# Designing a minibinder against a Corynebacterium DUF2199 protein

A tryptophan on a target helix, surrounded by acidic and nonpolar side chains, is the landmark of this site. The target is a DUF2199 domain-containing protein from Corynebacterium, possibly just one domain of it, and the binder has 69 residues. All structures and binding outcomes here are predictions from modeled interfaces, not measurements.

Target sequence: MKPVHYFCPDCDHPHVGIPAIARIYPDIIAEKIHRALPWRLQVGDDVCRVLYPQPRRSFIRANLDIPVIGETEPLQYGLWVELSEQDFTRYQRYERENIPLVLEGRLANEAPEFPGTFDIPVRLVTRPFPLRPLIHPVEDDNDLWRAYDDGLEDWEAQMRLELSVSVIGAKAA

Starting binder: MTPTEAIEFLRRNKDRYRRQATQFWQLIRANGIDLKTIIDIGIQEEGGNLVFRLLDEKGKRTVFILPLN

Modelled complex:
Amino acid sequence: MKPVHYFCPDCDHPHVGIPAIARIYPDIIAEKIHRALPWRLQVGDDVCRVLYPQPRRSFIRANLDIPVIGETEPLQYGLWVELSEQDFTRYQRYERENIPLVLEGRLANEAPEFPGTFDIPVRLVTRPFPLRPLIHPVEDDNDLWRAYDDGLEDWEAQMRLELSVSVIGAKAA
Amino acid sequence: MTPTEAIEFLRRNKDRYRRQATQFWQLIRANGIDLKTIIDIGIQEEGGNLVFRLLDEKGKRTVFILPLN
């Protein structure tokens, strides 16, 4: 996949590289954050929570890296994963103590250009803090799993990135 | 079909259209086409060719004719 030139919101100069395809919020929070609601939310760069209404829901920011055949750089997605409250507690301990974890969760975004991927099961593998955890899709009969397992050819990775650029609102990495 | 559906079509048929999928992307780049402006892509075999018909949001049509052999 060939590098592109792009601007990020916080830089006063162009960058060269392959921008990550990122979602700023879990989809449920993106839906609610601009509305006057009785909901109580915690919203951060790496953790989001719904505190009200019950039950509480907790989301963490993670990376999904889809291999590109013949390339060292993957097509990178910055997405959110919902954890059970029990597993969120385990995740908070990882942040404090840097203990490696493998967690089960559910995708909290529809991955751009992969329809029907909201709420699919995923496995989350932590990396040494402060690196974000890695998302591993669970084997299933869907286009995201097949892309992850087979890898993308260059034309496909480039076309998917081109279609997703307008949904990238996050800083370049 | 949408550009995303066209990607999936070409992926599902990669054993048959691998070379044409690469050529299609190269032609999109060479012609400065912004895929986000494309509302429909038709893909059909016609007379030994794979024919791509693109319609953009302004009504402009573009045709790429790619040999199958």

The binder's first helix lies against target Trp155 and Met159, and a following loop reaches target Glu162 and Leu163. All mutations are in the binder, and residues numbered above 69 belong to the target. Each mutant is built from and compared with the current lead, initially the starting design.

## The helix and its neighboring loop

What do Ile7Leu and Lys14Thr do together? Ile7 rests against target Trp155, Glu156, Met159 and Arg160, while Lys14 only grazes Glu153.

Result: Predicted binding is much weaker, and the starting design stays. The mutant cannot be placed reliably on the target. Leucine's different branching may disturb the fit, but either mutation could be responsible.

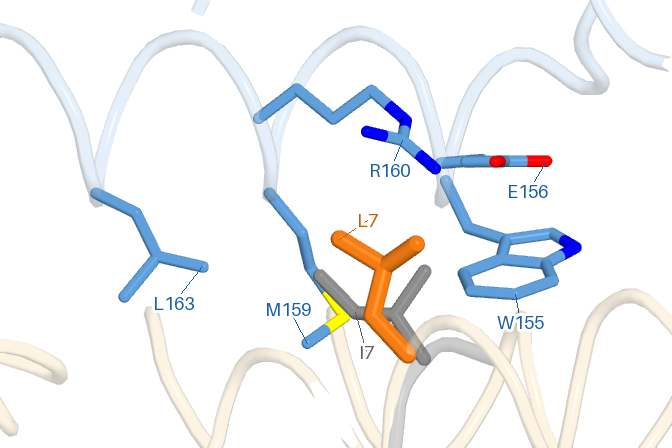
Ile7Leu near target Trp155, Glu156, Met159 and Arg160, with the old side chain gray, the new one orange and target residues blue. Only one of the repeated predictions is pictured each time, with dashes for its possible hydrogen bonds; the discussion ignores those that don't recur across predictions.

How does Lys14Arg fare with Asp34Leu? Lys14 has little contact, and Asp34, in the loop, lies near the like-charged target Glu162.

Result: The predicted effect is positive, and this becomes the current lead. Arg14 forms a salt bridge with target Asp150, and Leu34 meets Ala170. Arginine's longer reach and the removal of an acid are both plausible contributors.

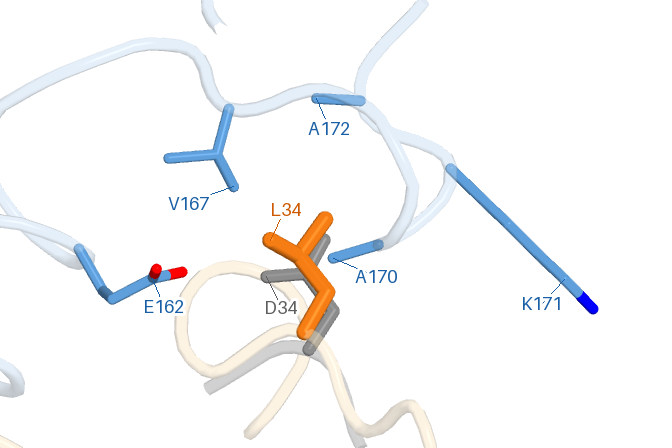
Asp34Leu near target Glu162, Val167 and Ala170.

What happens when Ile7Leu is paired with Ala30Glu? Ile7 now contacts target Glu156, Met159 and Arg160. Ala30, later in the helix, has no lasting partner.

Result: This mutant ranks worse and is dropped. Leu7 keeps those neighbors and Glu30 finds none, so their contacts do not explain the loss. Both leucine mutants fall behind, hinting that isoleucine's shape matters.

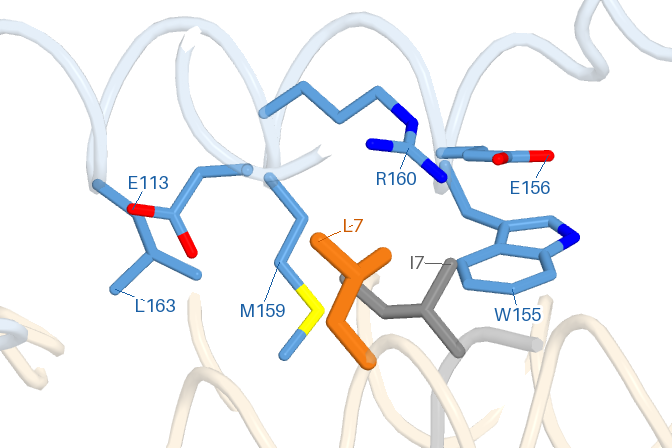
Ile7Leu among target Trp155, Glu156, Met159 and Arg160.

What about Ile7Gly with Phe24Tyr? Ile7 has the same partners, while Phe24, farther along the helix, just brushes target Met159.

Result: The pair is strongly disfavored by the calculation, which finds no dependable binding arrangement. Glycine removes the side chain and tends to destabilize helices, a likely cost, though Tyr24 may contribute.

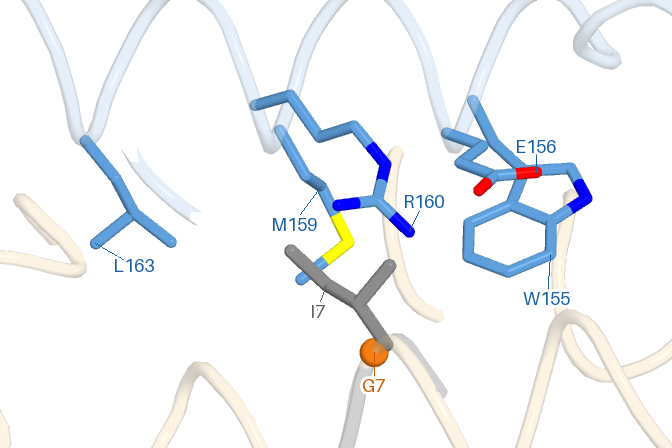
Ile7Gly, overlaid on the earlier design's pose, near target Trp155, Glu156, Met159 and Arg160.

How do Arg29Gln and Leu35Asn affect the helix end and loop? Arg29 forms a salt bridge with target Glu162 and lies near the target's like-charged Lys2. Leu35 nestles against Met159 and Leu163.

Result: The mutant comes out far behind in the prediction, and the current lead stays. Its position on the target is uncertain. Polar asparagine probably suits this greasy patch poorly, but the salt bridge is removed too.

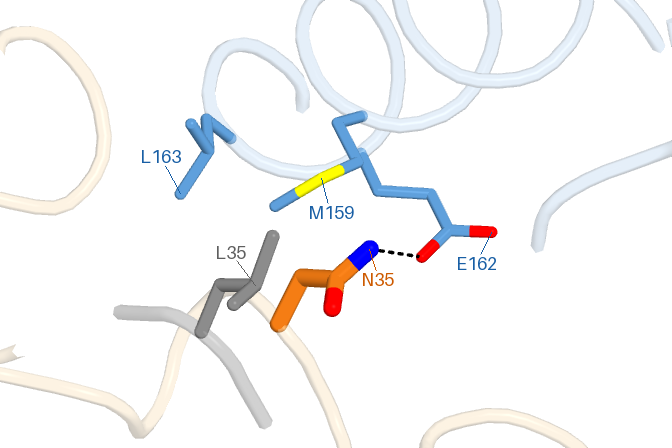
Leu35Asn near target Met159, Glu162 and Leu163.

## The first turns of the helix

What follows from Glu8Trp with Arg11Lys? Glu8 pairs with target Arg160 but lies close to the acidic Asp143 and Glu156. Arg11 forms salt bridges with those acids.

Result: Predicted binding is weaker, so neither is kept. Trp8 touches Asp143, while Lys11 bridges only to Glu156. Arg14's bridge and binder Thr4's contact with target Pro115 also disappear. Lysine may span the acids less well, or the bulky tryptophan may shift the helix.

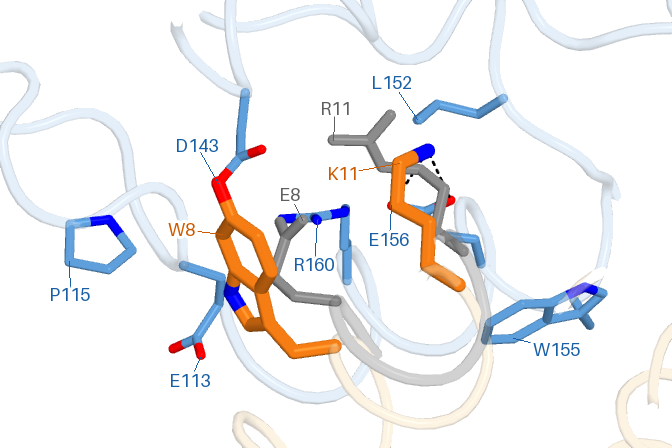
Arg11Lys and Glu8Trp near target Asp143, Glu156 and Arg160.

Where does Pro3Ile with Val63Thr lead? Pro3 touches target Leu163, and Val63, on the third strand, has no steady contact.

Result: This pair is favored by the calculation and becomes the current lead. Ile3 reaches Met159 as well as Leu163, while Thr63 stays off the interface. Wider nonpolar coverage is the likelier explanation, although the mutations are not separated.

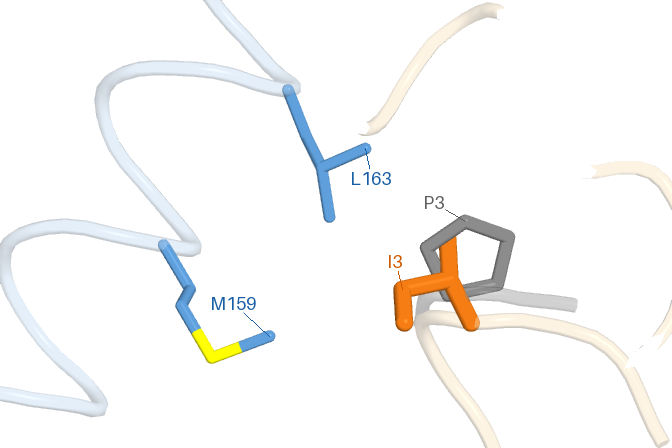
Pro3Ile beside target Met159 and Leu163.

What is the effect of Glu8Leu with Leu34Pro? Glu8 still combines attraction to target Arg160 with proximity to Asp143 and Glu156. Leu34 now only skims Glu162.

Result: Predicted binding is stronger, and both mutations join the current lead. Leu8 lies against target Pro115 and Asp143, while Pro34 remains peripheral. Thr4 regains Pro115, binder Arg11 hydrogen-bonds to the Gly151 backbone, and binder Trp25 to Gln158. Nonpolar contact without acid repulsion may outweigh the lost salt bridge.

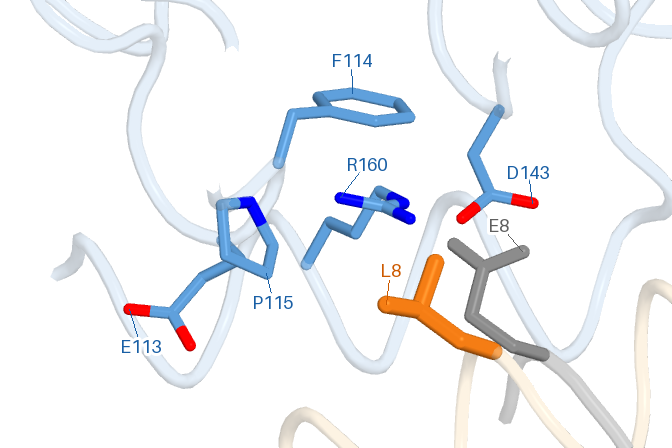
Glu8Leu near target Pro115, Asp143 and Arg160.

## Around target Trp155, Pro115 and Leu163

How do Leu10Met and Leu35Met compare with the leucines? Leu10 leans on target Trp155. Leu35 contacts Met159, Glu162 and Leu163, and its backbone hydrogen-bonds to Glu162.

Result: The predicted effect is negative, and the leucines stay. The methionines keep the same neighbors, but the backbone bond at 35 is lost. Flexible, unbranched side chains may fit less snugly at either position.

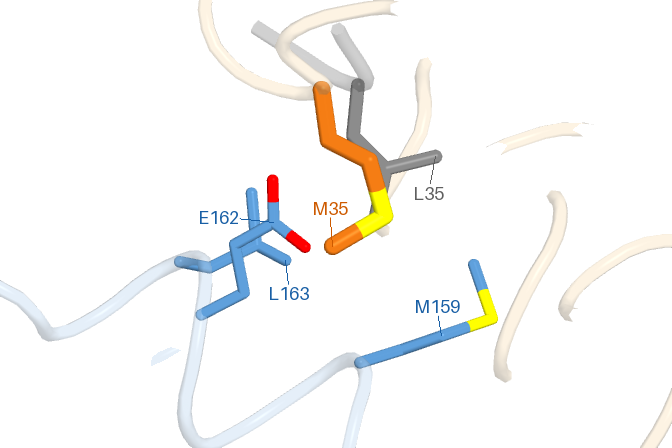
Leu35Met beside target Met159, Glu162 and Leu163.

What comes of Leu8Arg with Leu10Phe? Leu8 touches target Pro115 and Asp143, and Leu10 touches Trp155.

Result: The mutant ranks far worse and is set aside. Arg8 gains a salt bridge with Asp143 but leaves Pro115, while Phe10 still meets Trp155. Ile3 loses Met159 and Arg11 loses its bond to Gly151, suggesting that the helix sits differently. A new salt bridge does not guarantee a better prediction.

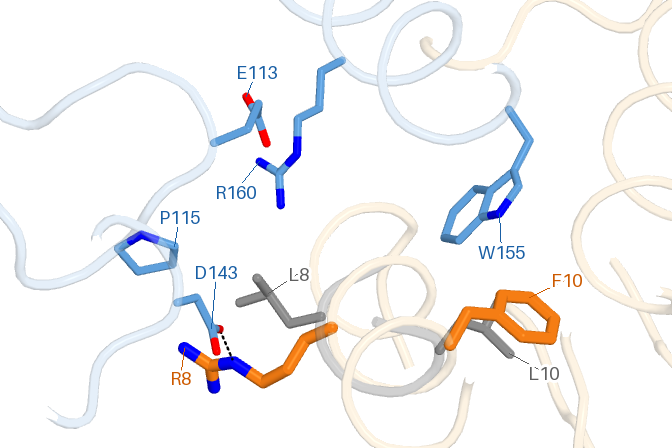
Leu8Arg and Leu10Phe near target Pro115, Asp143 and Trp155.

And Leu8Lys with Pro34Arg? Leu8 spans target Pro115 and Asp143, whereas Pro34 hardly meets Glu162.

Result: This pair comes out behind in the prediction and is not kept. Lys8 touches only Asp143, and Arg34 remains marginal. Thr4 loses Pro115, and Arg11 trades Ala147 and Gly151 for a bridge to Asp143. Losing nonpolar cover over Pro115 may again be costly.

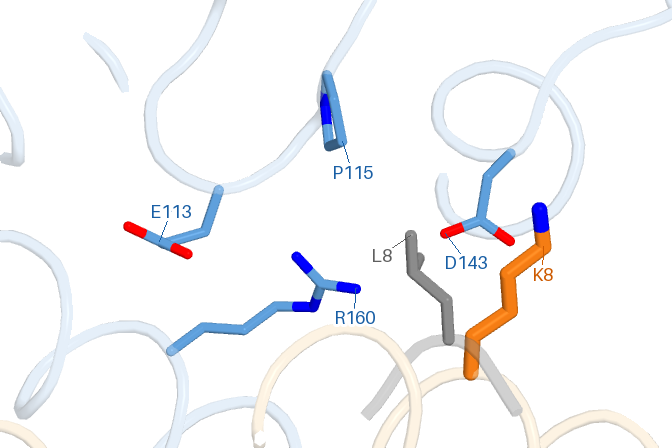
Leu8Lys near target Pro115 and Asp143.

What do Leu8Ala and Leu10Tyr change? They replace the leucine facing target Pro115 and Asp143 and the leucine facing Trp155.

Result: The predicted effect is strongly negative, so the current lead stands. Ala8 makes no lasting contact, Tyr10 stays on Trp155, and the hydrogen bonds to Gly151 and Gln158 vanish. Both mutants with a ring at 10 fall far behind, which suggests crowding, but both also lose Leu8.

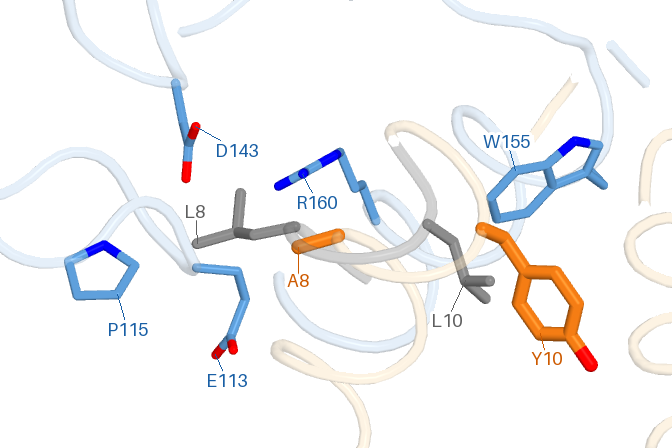
Leu8Ala and Leu10Tyr near target Pro115, Asp143 and Trp155.

## The ends and edges of the interface

How does Ile3Pro fare with Arg29Gln? Ile3 covers target Met159 and Leu163, while Arg29 now just brushes Gln158.

Result: The mutant is disfavored by the calculation and dropped. Pro3 retains only Leu163, and Gln29 remains at the margin. Uncovering Met159 seems the likelier cause, even though Arg11 gains a bridge to target Asp150.

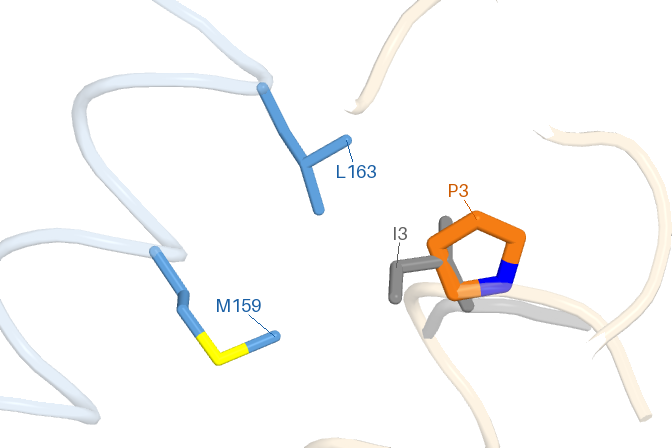
Ile3Pro beside target Met159 and Leu163.

What if Ile3Pro comes with Thr22Ser instead? Ile3 has the same partners, and Thr22, in the helix, grazes target Trp155.

Result: Predicted binding is again weaker, and Ile3 stays. Pro3 misses Met159, while Ser22 is as peripheral as threonine. The same loss with different companion mutations strengthens the case for isoleucine.

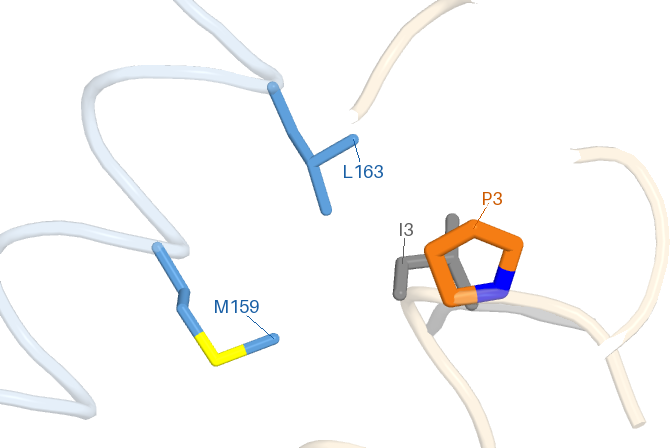
Ile3Pro, from the mutant carrying Thr22Ser, near target Met159 and Leu163.

What happens with Phe24Leu and Pro34Asp? Phe24 makes only glancing contact with target Met159, as does Pro34 with Glu162.

Result: The mutant ranks about the same, and the current lead is retained. Neither new residue has a steady partner, and Leu35 loses its backbone bond to Glu162. That bond therefore seems dispensable. The tolerance of Asp34 also casts doubt on charge relief as the reason for the earlier gain with Asp34Leu.

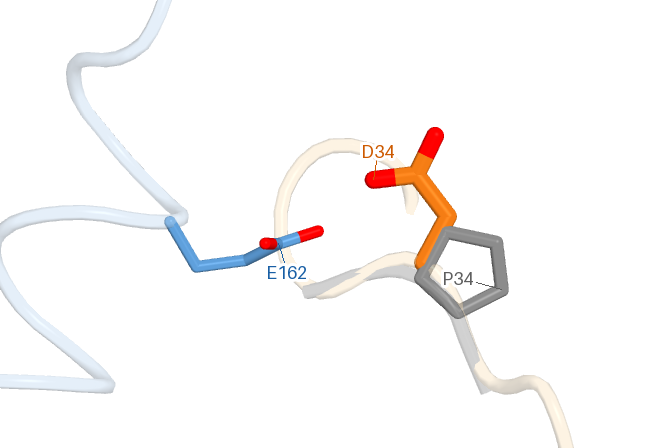
Pro34Asp near target Glu162.

How do Thr4His and Thr22Phe play out? Thr4 hydrogen-bonds to target Glu113 and rests against it and Pro115. Thr22 skirts Trp155.

Result: The pair ranks worse and is not adopted. His4 keeps the hydrogen bond but swaps Pro115 for Leu163, while Phe22 adds little contact. Ile3 loses Met159, Ile7 loses Glu156 and Arg11 loses Gly151, so the larger histidine may displace the helix.

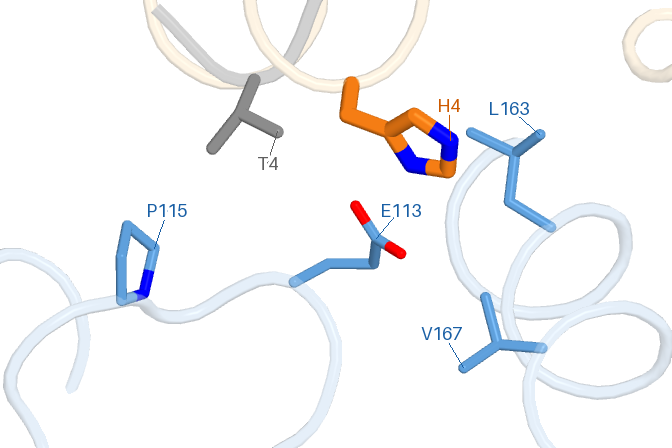
Thr4His near target Glu113, Pro115 and Leu163.

## What this target wants from a binder

The best design is the mutant that introduced Glu8Leu and Leu34Pro. Relative to the start it carries Pro3Ile, Glu8Leu, Lys14Arg, Asp34Pro and Val63Thr. It ranks far better than the start in the prediction, with a confidently modeled interface.

Final binder: MTITEAILFLRRNRDRYRRQATQFWQLIRANGIPLKTIIDIGIQEEGGNLVFRLLDEKGKRTTFILPLN

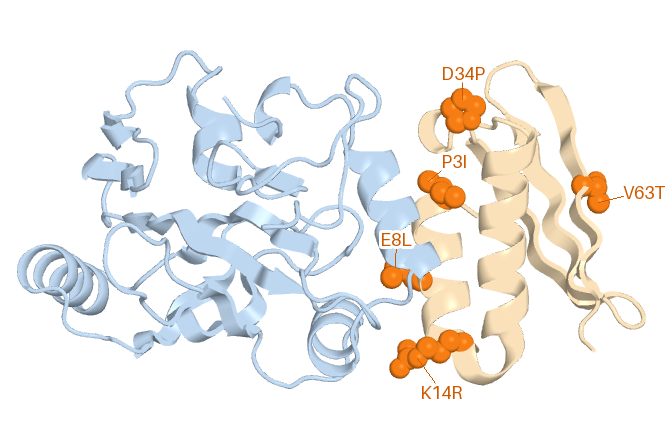
The final complex, with the target pale blue, the binder pale orange and side chains that differ from the start as orange spheres.

The predictions favor branched nonpolar side chains at the core: Ile3 and Leu35 on target Met159 and Leu163, Ile7 on Trp155 and Met159, Leu10 on Trp155, and Leu8 on Pro115. A compact Thr4 both touches Pro115 and hydrogen-bonds to Glu113. Binder Ala21 and Trp25, never varied, complete the cover over Trp155.

Around this core, the favored design matches target acids with arginines: Arg11 to Glu156, Arg12 to Asp143, Arg14 to Asp150 and Arg18 to Glu153. Binder Lys36 hydrogen-bonds to Ser166 and the Leu163 backbone. Of these, only positions 11 and 14 were varied. Positions 24 and 34 appear more forgiving.

Because every mutant carries paired mutations, single-position preferences remain inferences. With that caution, the predictions argue against proline at 3, histidine at 4, leucine or glycine at 7, charged, very small or very bulky residues at 8, methionine or aromatic rings at 10, lysine at 11, and asparagine or methionine at 35.